The target was a Roadblock/LAMTOR2 domain-containing protein from a Thorarchaeota archaeon.

Target sequence: MPFDDIDEFEKEFSEGKLKIRIVELENGLLILLSDSEKYRMGHSAAAIPPSHTRPQPTSTGLFSTGPDSVLVRTLAERVADITKQMVMIVAGVQDLNPNTMIELMQLLKNHFVQ

Starting binder sequence: SKEERVAKYALKILQNPGEDPIDARAVGEYYSPSLGYVSFDGMSDKEIIDKAIEVVKKILKKLEQ

Every structure and outcome here was computed, so each verdict reflects a prediction about the interface and no laboratory measurement.

The first round swapped binder Arg5 to Tyr, which was predicted to be damaging. From the first helix, the arginine had formed a salt bridge with target Glu15, a pairing that a neutral ring cannot make. The variant could not be placed reliably on the target, and the starting design remained the template for the next swap.

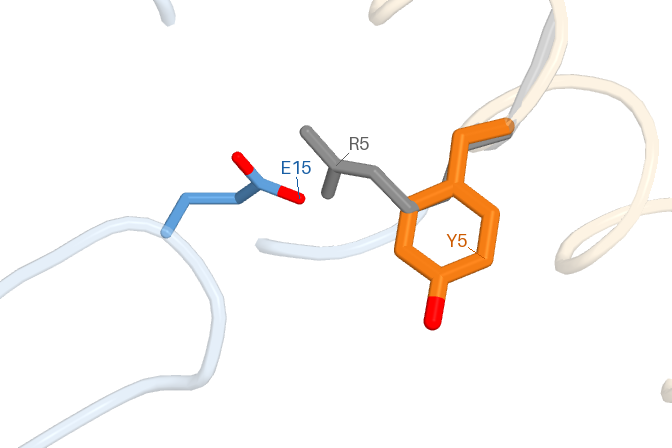
Arg5 to Tyr, overlaid on the template's pose near target Glu15, with the old side chain gray, the new one orange and the target residue blue. The close-ups each come from a single predicted structure, whose polar contacts are dashed; the text goes by what most predictions agree on, which may be fewer bonds.

Changing binder Tyr9 to Leu, a turn along the same helix, was predicted to diminish binding. The tyrosine had rested against target Asn99. The leucine variant had no dependable placement, so its contacts offered no explanation, and the swap was dropped.

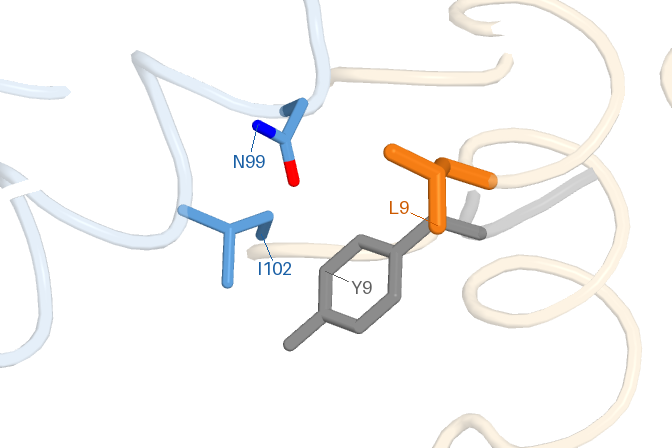
Tyr9 to Leu, with target Asn99 and Ile102.

Binder Arg5 to His was disfavored by the calculation. Histidine is shorter than arginine and mostly uncharged, so it probably could not replace the salt bridge to target Glu15, though the modelled complex was too uncertain to show this.

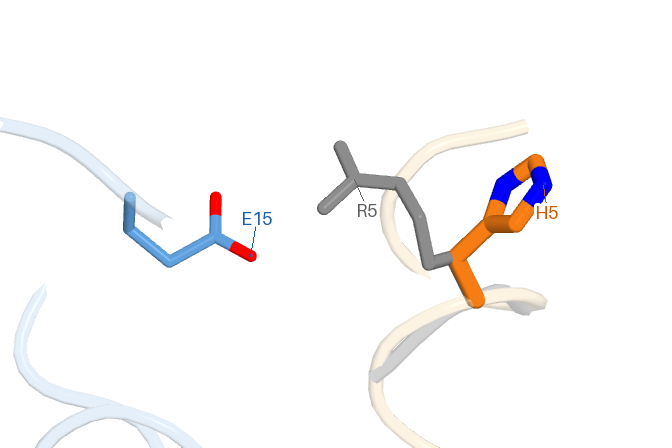
Arg5 to His, superimposed on the template's pose beside target Glu15.

A double swap in the binder, Lys2 to Ala and Arg5 to Glu, was predicted to be damaging. It removed the positive partners of target Asp95 and Glu15, added an acid, and left the binder's position unresolved. Charge repulsion was a plausible cause, but the two effects could not be separated.

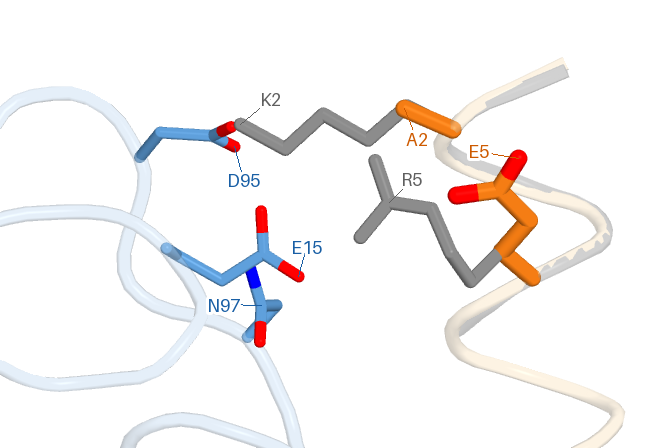
Lys2 to Ala and Arg5 to Glu, laid onto the template's pose with target Glu15, Asp95 and Asn97.

Swapping binder Tyr9 to Lys was predicted to boost binding. The lysine still lay against target Asn99, and it added a hydrogen bond to target Ser14 and a salt bridge to target Glu103. Binder Val6 and Ala10 gained backbone hydrogen bonds with the same asparagine, and binder Asp23 met target Ile102, while binder Pro33 left target Pro67. The benefit may have come from this wider resettling as well as from the new charge. This variant became the template.

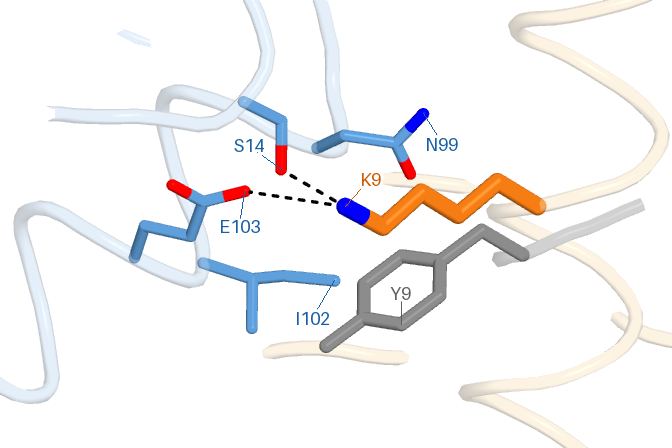
Tyr9 to Lys, among target Ser14, Asn99, Ile102 and Glu103.

Next came binder Lys2 to Arg, which the calculation disfavored. The lysine had paired with target Asp95, whereas the arginine only leaned on that residue and made its salt bridge with target Glu15. Binder Asp23 also lost touch with target Ile102. Keeping the charge was apparently not enough when its partner changed, and the lysine stayed.

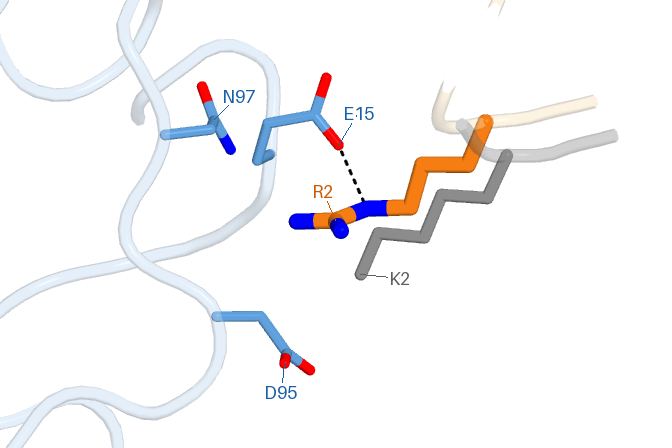
Lys2 to Arg, with target Glu15, Asp95 and Asn97.

Binder Val6 to Arg and Ile22 to Arg, made together, were predicted to be advantageous. Arg6 kept the valine's contacts with target Asn97 and Asn99 and reached further, forming salt bridges with target Glu15 and Asp95. On the binder's second helix, Arg22 lay along target Arg78 as the isoleucine had, which brought like charges close, but it also paired with target Asp81. Binder Asp23 and Ala26 picked up target Met101, while binder Asp20 lost a salt bridge to target Lys109. Both swaps entered the template, and this round could credit neither alone.

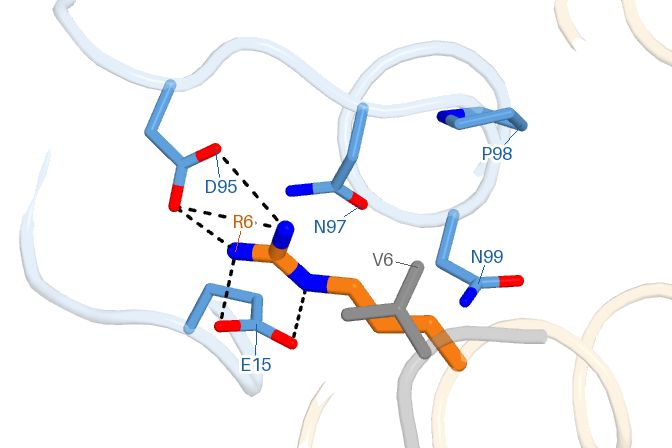
Val6 to Arg, with target Glu15, Asp95, Asn97, Pro98 and Asn99.

Taking binder Arg22 to Asp was predicted to diminish binding sharply. No trustworthy arrangement of the complex emerged. An acid might have seemed a good partner for target Arg78, but it gave up the long side chain that had lain against that residue, and it would be expected to repel target Asp81.

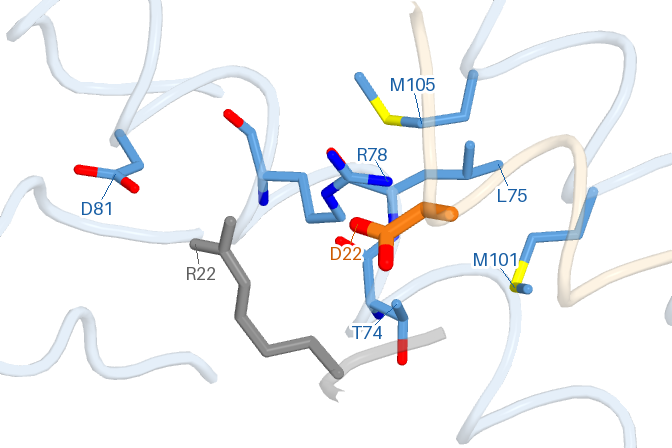
Arg22 to Asp, overlaid on the template's pose with target Thr74, Leu75, Arg78, Asp81, Met101 and Met105.

In the loop between the binder's first two helices, Glu19 to Ile was favored by the calculation. The glutamate had no consistent partner, and the isoleucine only grazed target Ile102, so the contacts did little to explain the gain. The swap was carried forward.

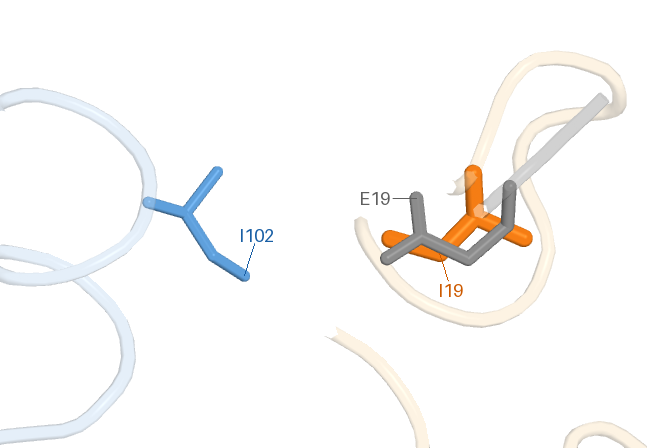
Glu19 to Ile, near target Ile102.

Binder Arg22 to Ser was predicted to be damaging. The small serine just brushed target Thr74 and Arg78, and the salt bridge to target Asp81 was gone. Neighboring binder Asp23 also stopped packing against target Arg78, suggesting that the long arginine helped hold this patch together.

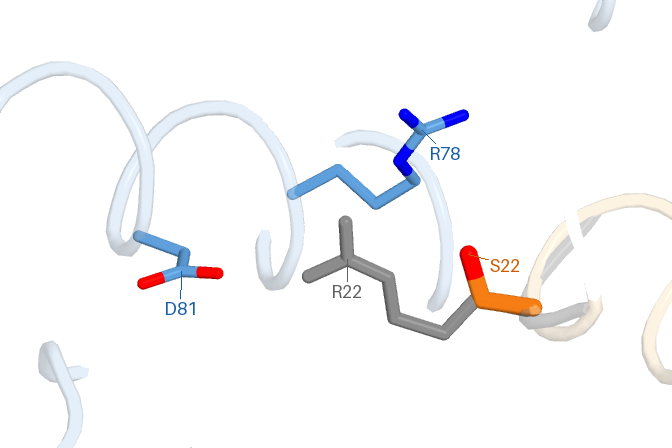
Arg22 to Ser, with target Arg78 and Asp81.

Further along the binder's second helix, Glu29 to Gln was predicted to be tolerated. Both side chains sat against target Val70, a contact that needs no charge. Binder Tyr30 lost its contact with target Asp68 at no evident cost, and the template kept the glutamate.

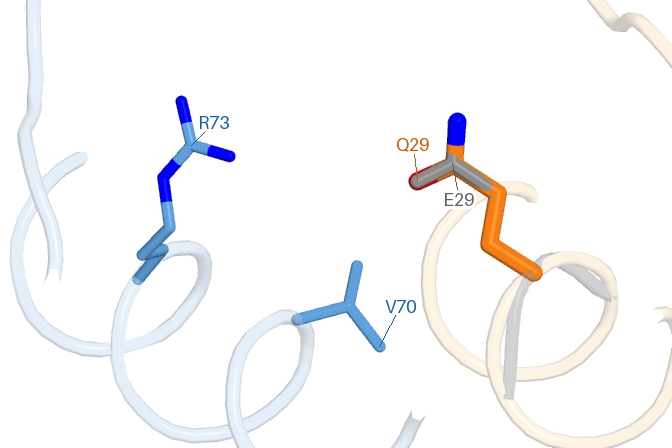
Glu29 to Gln, beside target Val70 and Arg73.

Changing binder Arg5 to Lys left predicted binding about the same. The lysine kept the positive charge but found no lasting partner in place of target Glu15. Perhaps charge alone sufficed here, or binder Arg6, now paired with that glutamate, had made the older bridge dispensable. The arginine was retained.

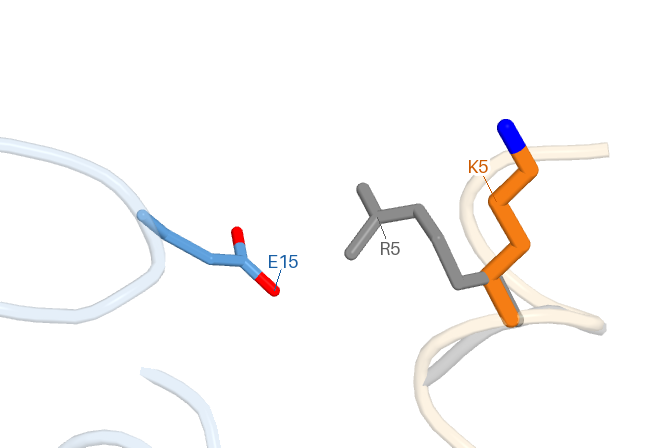
Arg5 to Lys, with target Glu15.

Binder Glu29 to Phe came out neutral in the calculation. The ring covered target Gly66 and Pro67 as well as Val70, and binder Pro33 regained target Pro67, while binder Tyr30 parted from target Asp68. The broader contact brought no net gain and was not adopted.

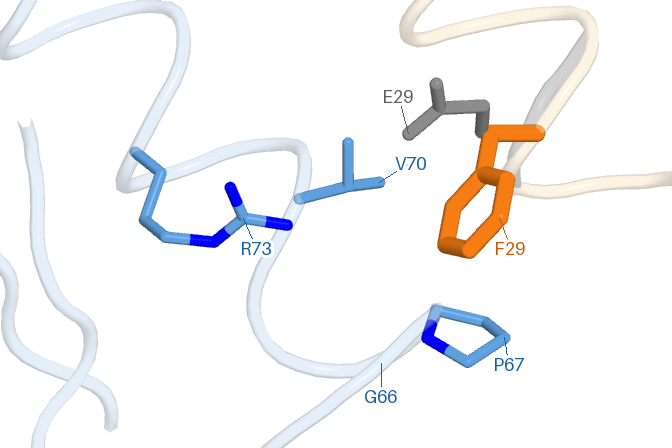
Glu29 to Phe, with target Gly66, Pro67, Val70 and Arg73.

Binder Ala26 to Val, in the middle of the second helix, was predicted to be severely damaging. Valine touched target Thr74 and Met101 just as alanine had, but contacts shifted elsewhere: binder Asp20 and Arg22 no longer packed against target Arg78, and binder Ile13 moved from target Ile102 to Asn99. The likely reading was that a branched side chain did not fit this close approach and nudged the binder out of register.

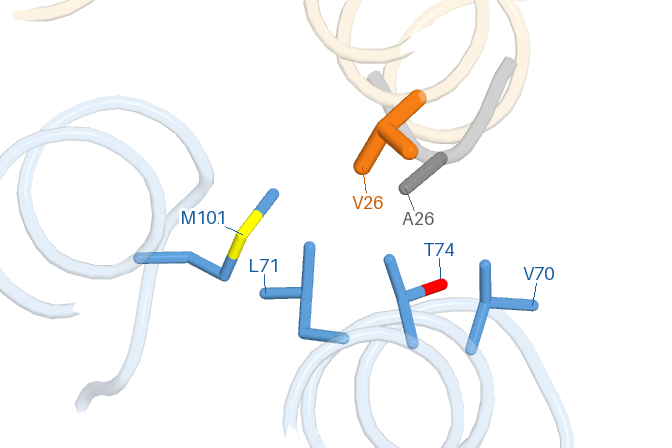
Ala26 to Val, among target Val70, Leu71, Thr74 and Met101.

Back on the first helix, binder Lys9 to Ser was predicted to be tolerated. Serine gave up the links to target Ser14 and Glu103 but hydrogen-bonded to target Asn99, which binder Ile13 now also touched. The new contacts may have offset the old, and the template was unchanged.

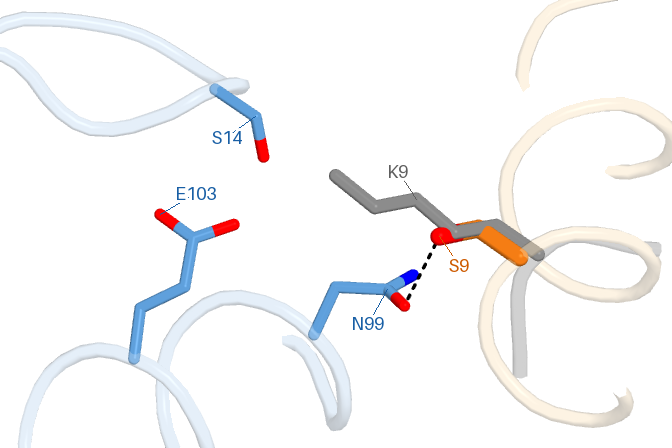
Lys9 to Ser, with target Ser14, Asn99 and Glu103.

Combining binder Asp20 to Tyr with Arg22 to Ala was predicted to diminish binding. In the loop, the tyrosine still rested on target Arg78 but lacked the aspartate's salt bridge to it. The alanine made only glancing contact with target Thr74 and Arg78 and fell short of Asp81. Either lost charge pair, or both, could have been responsible.

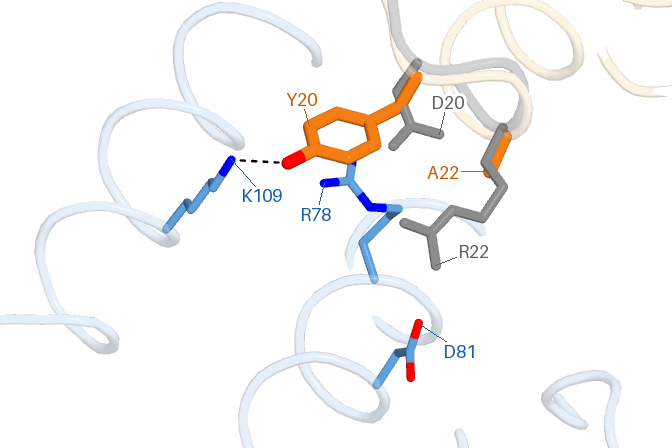
Asp20 to Tyr and Arg22 to Ala, with target Arg78, Asp81 and Lys109.

Binder Arg22 to Gln was strongly disfavored by the calculation. Glutamine lay against target Arg78 and hydrogen-bonded to it, but offered no charge to target Asp81. Binder Asp20 and Asp23 lost their packing on target Arg78, the former pairing with target Lys109 and the latter also leaving target Met101. None of the replacements for this arginine could make its salt bridge, which pointed to that bridge as important, though it did not explain why glutamine cost more than serine.

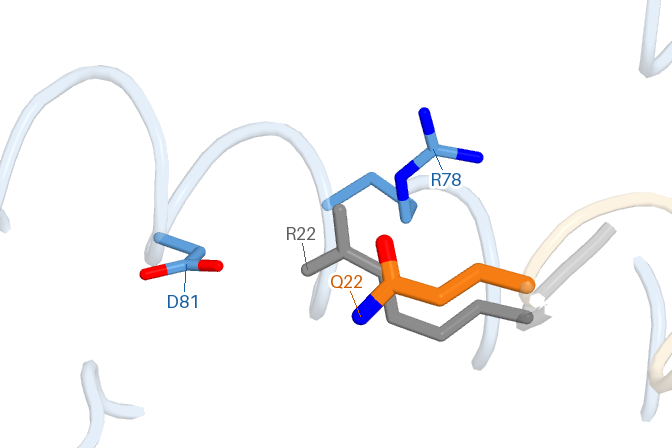
Arg22 to Gln, beside target Arg78 and Asp81.

Swapping Ile13 to Ser, late in the binder's first helix, was predicted to be advantageous. The isoleucine had packed against target Ile102, which the serine scarcely reached. No new contact accounted for the improvement, and the variant became the template.

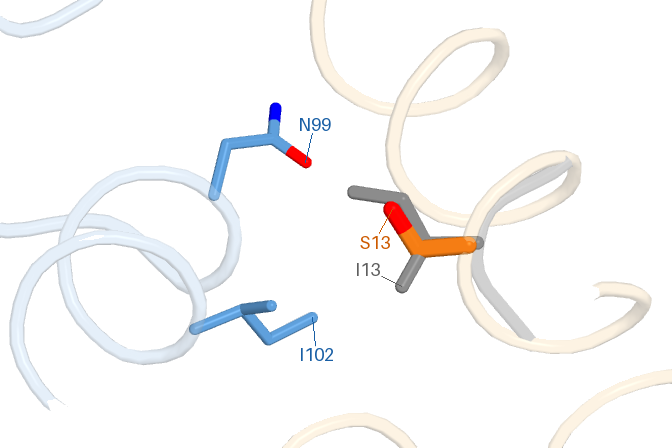
Ile13 to Ser, with target Asn99 and Ile102.

Binder Lys9 to Leu made no appreciable difference to predicted binding. Leucine only skimmed target Asn99 and lost the polar links to target Ser14 and Glu103, so these seemed dispensable by this stage. Leucine had been disfavored here in the starting design, and the contacts acquired since may have made the position more forgiving. The lysine was kept.

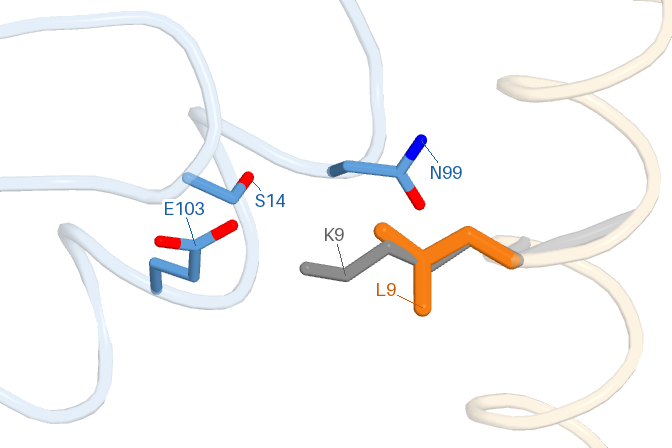
Lys9 to Leu, with target Ser14, Asn99 and Glu103.

The best design overall carried Val6 to Arg, Tyr9 to Lys, Ile13 to Ser, Glu19 to Ile and Ile22 to Arg. The calculation favored it over the start by a wide margin and modelled its interface with confidence.

Final binder sequence: SKEERRAKKALKSLQNPGIDPRDARAVGEYYSPSLGYVSFDGMSDKEIIDKAIEVVKKILKKLEQ

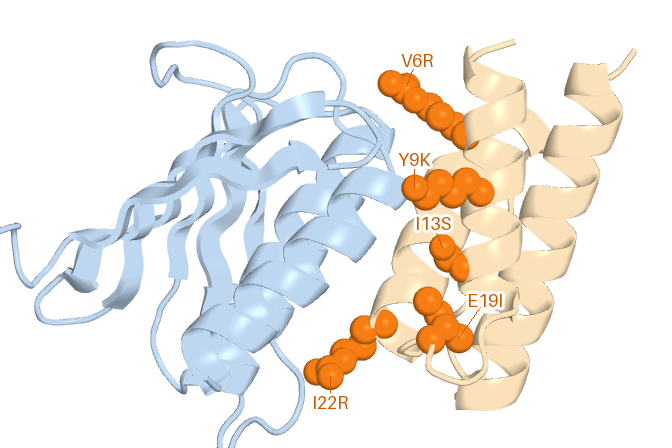
The whole final complex, with the target pale blue, the binder pale orange and the side chains that differ from the start as orange spheres.

Taken together, the predictions favored a positively charged first helix, with binder Lys2 facing target Asp95 and binder Arg6 bridging target Glu15 and Asp95, supported by backbone hydrogen bonds with target Asn99. Binder position 5 accepted arginine or lysine. Position 9 gained from lysine early on but later took serine or leucine equally well.

In the binder's loop and second helix, they favored Asp20 and Asp23 around target Arg78, an arginine at binder position 22 to reach target Asp81, and a small alanine at 26 against target Thr74 and Met101. Binder Val27, Tyr30 and Tyr31 covered target Pro98 but were never varied. Binder position 29 was permissive, while binder Ser13 and Ile19 were preferred for reasons the contacts left open. The binder changes to avoid, on these predictions, were a shorter neutral or acidic residue in place of Arg22, added bulk at 26, arginine at 2 and, at least in the starting background, loss of the positive charge at 5.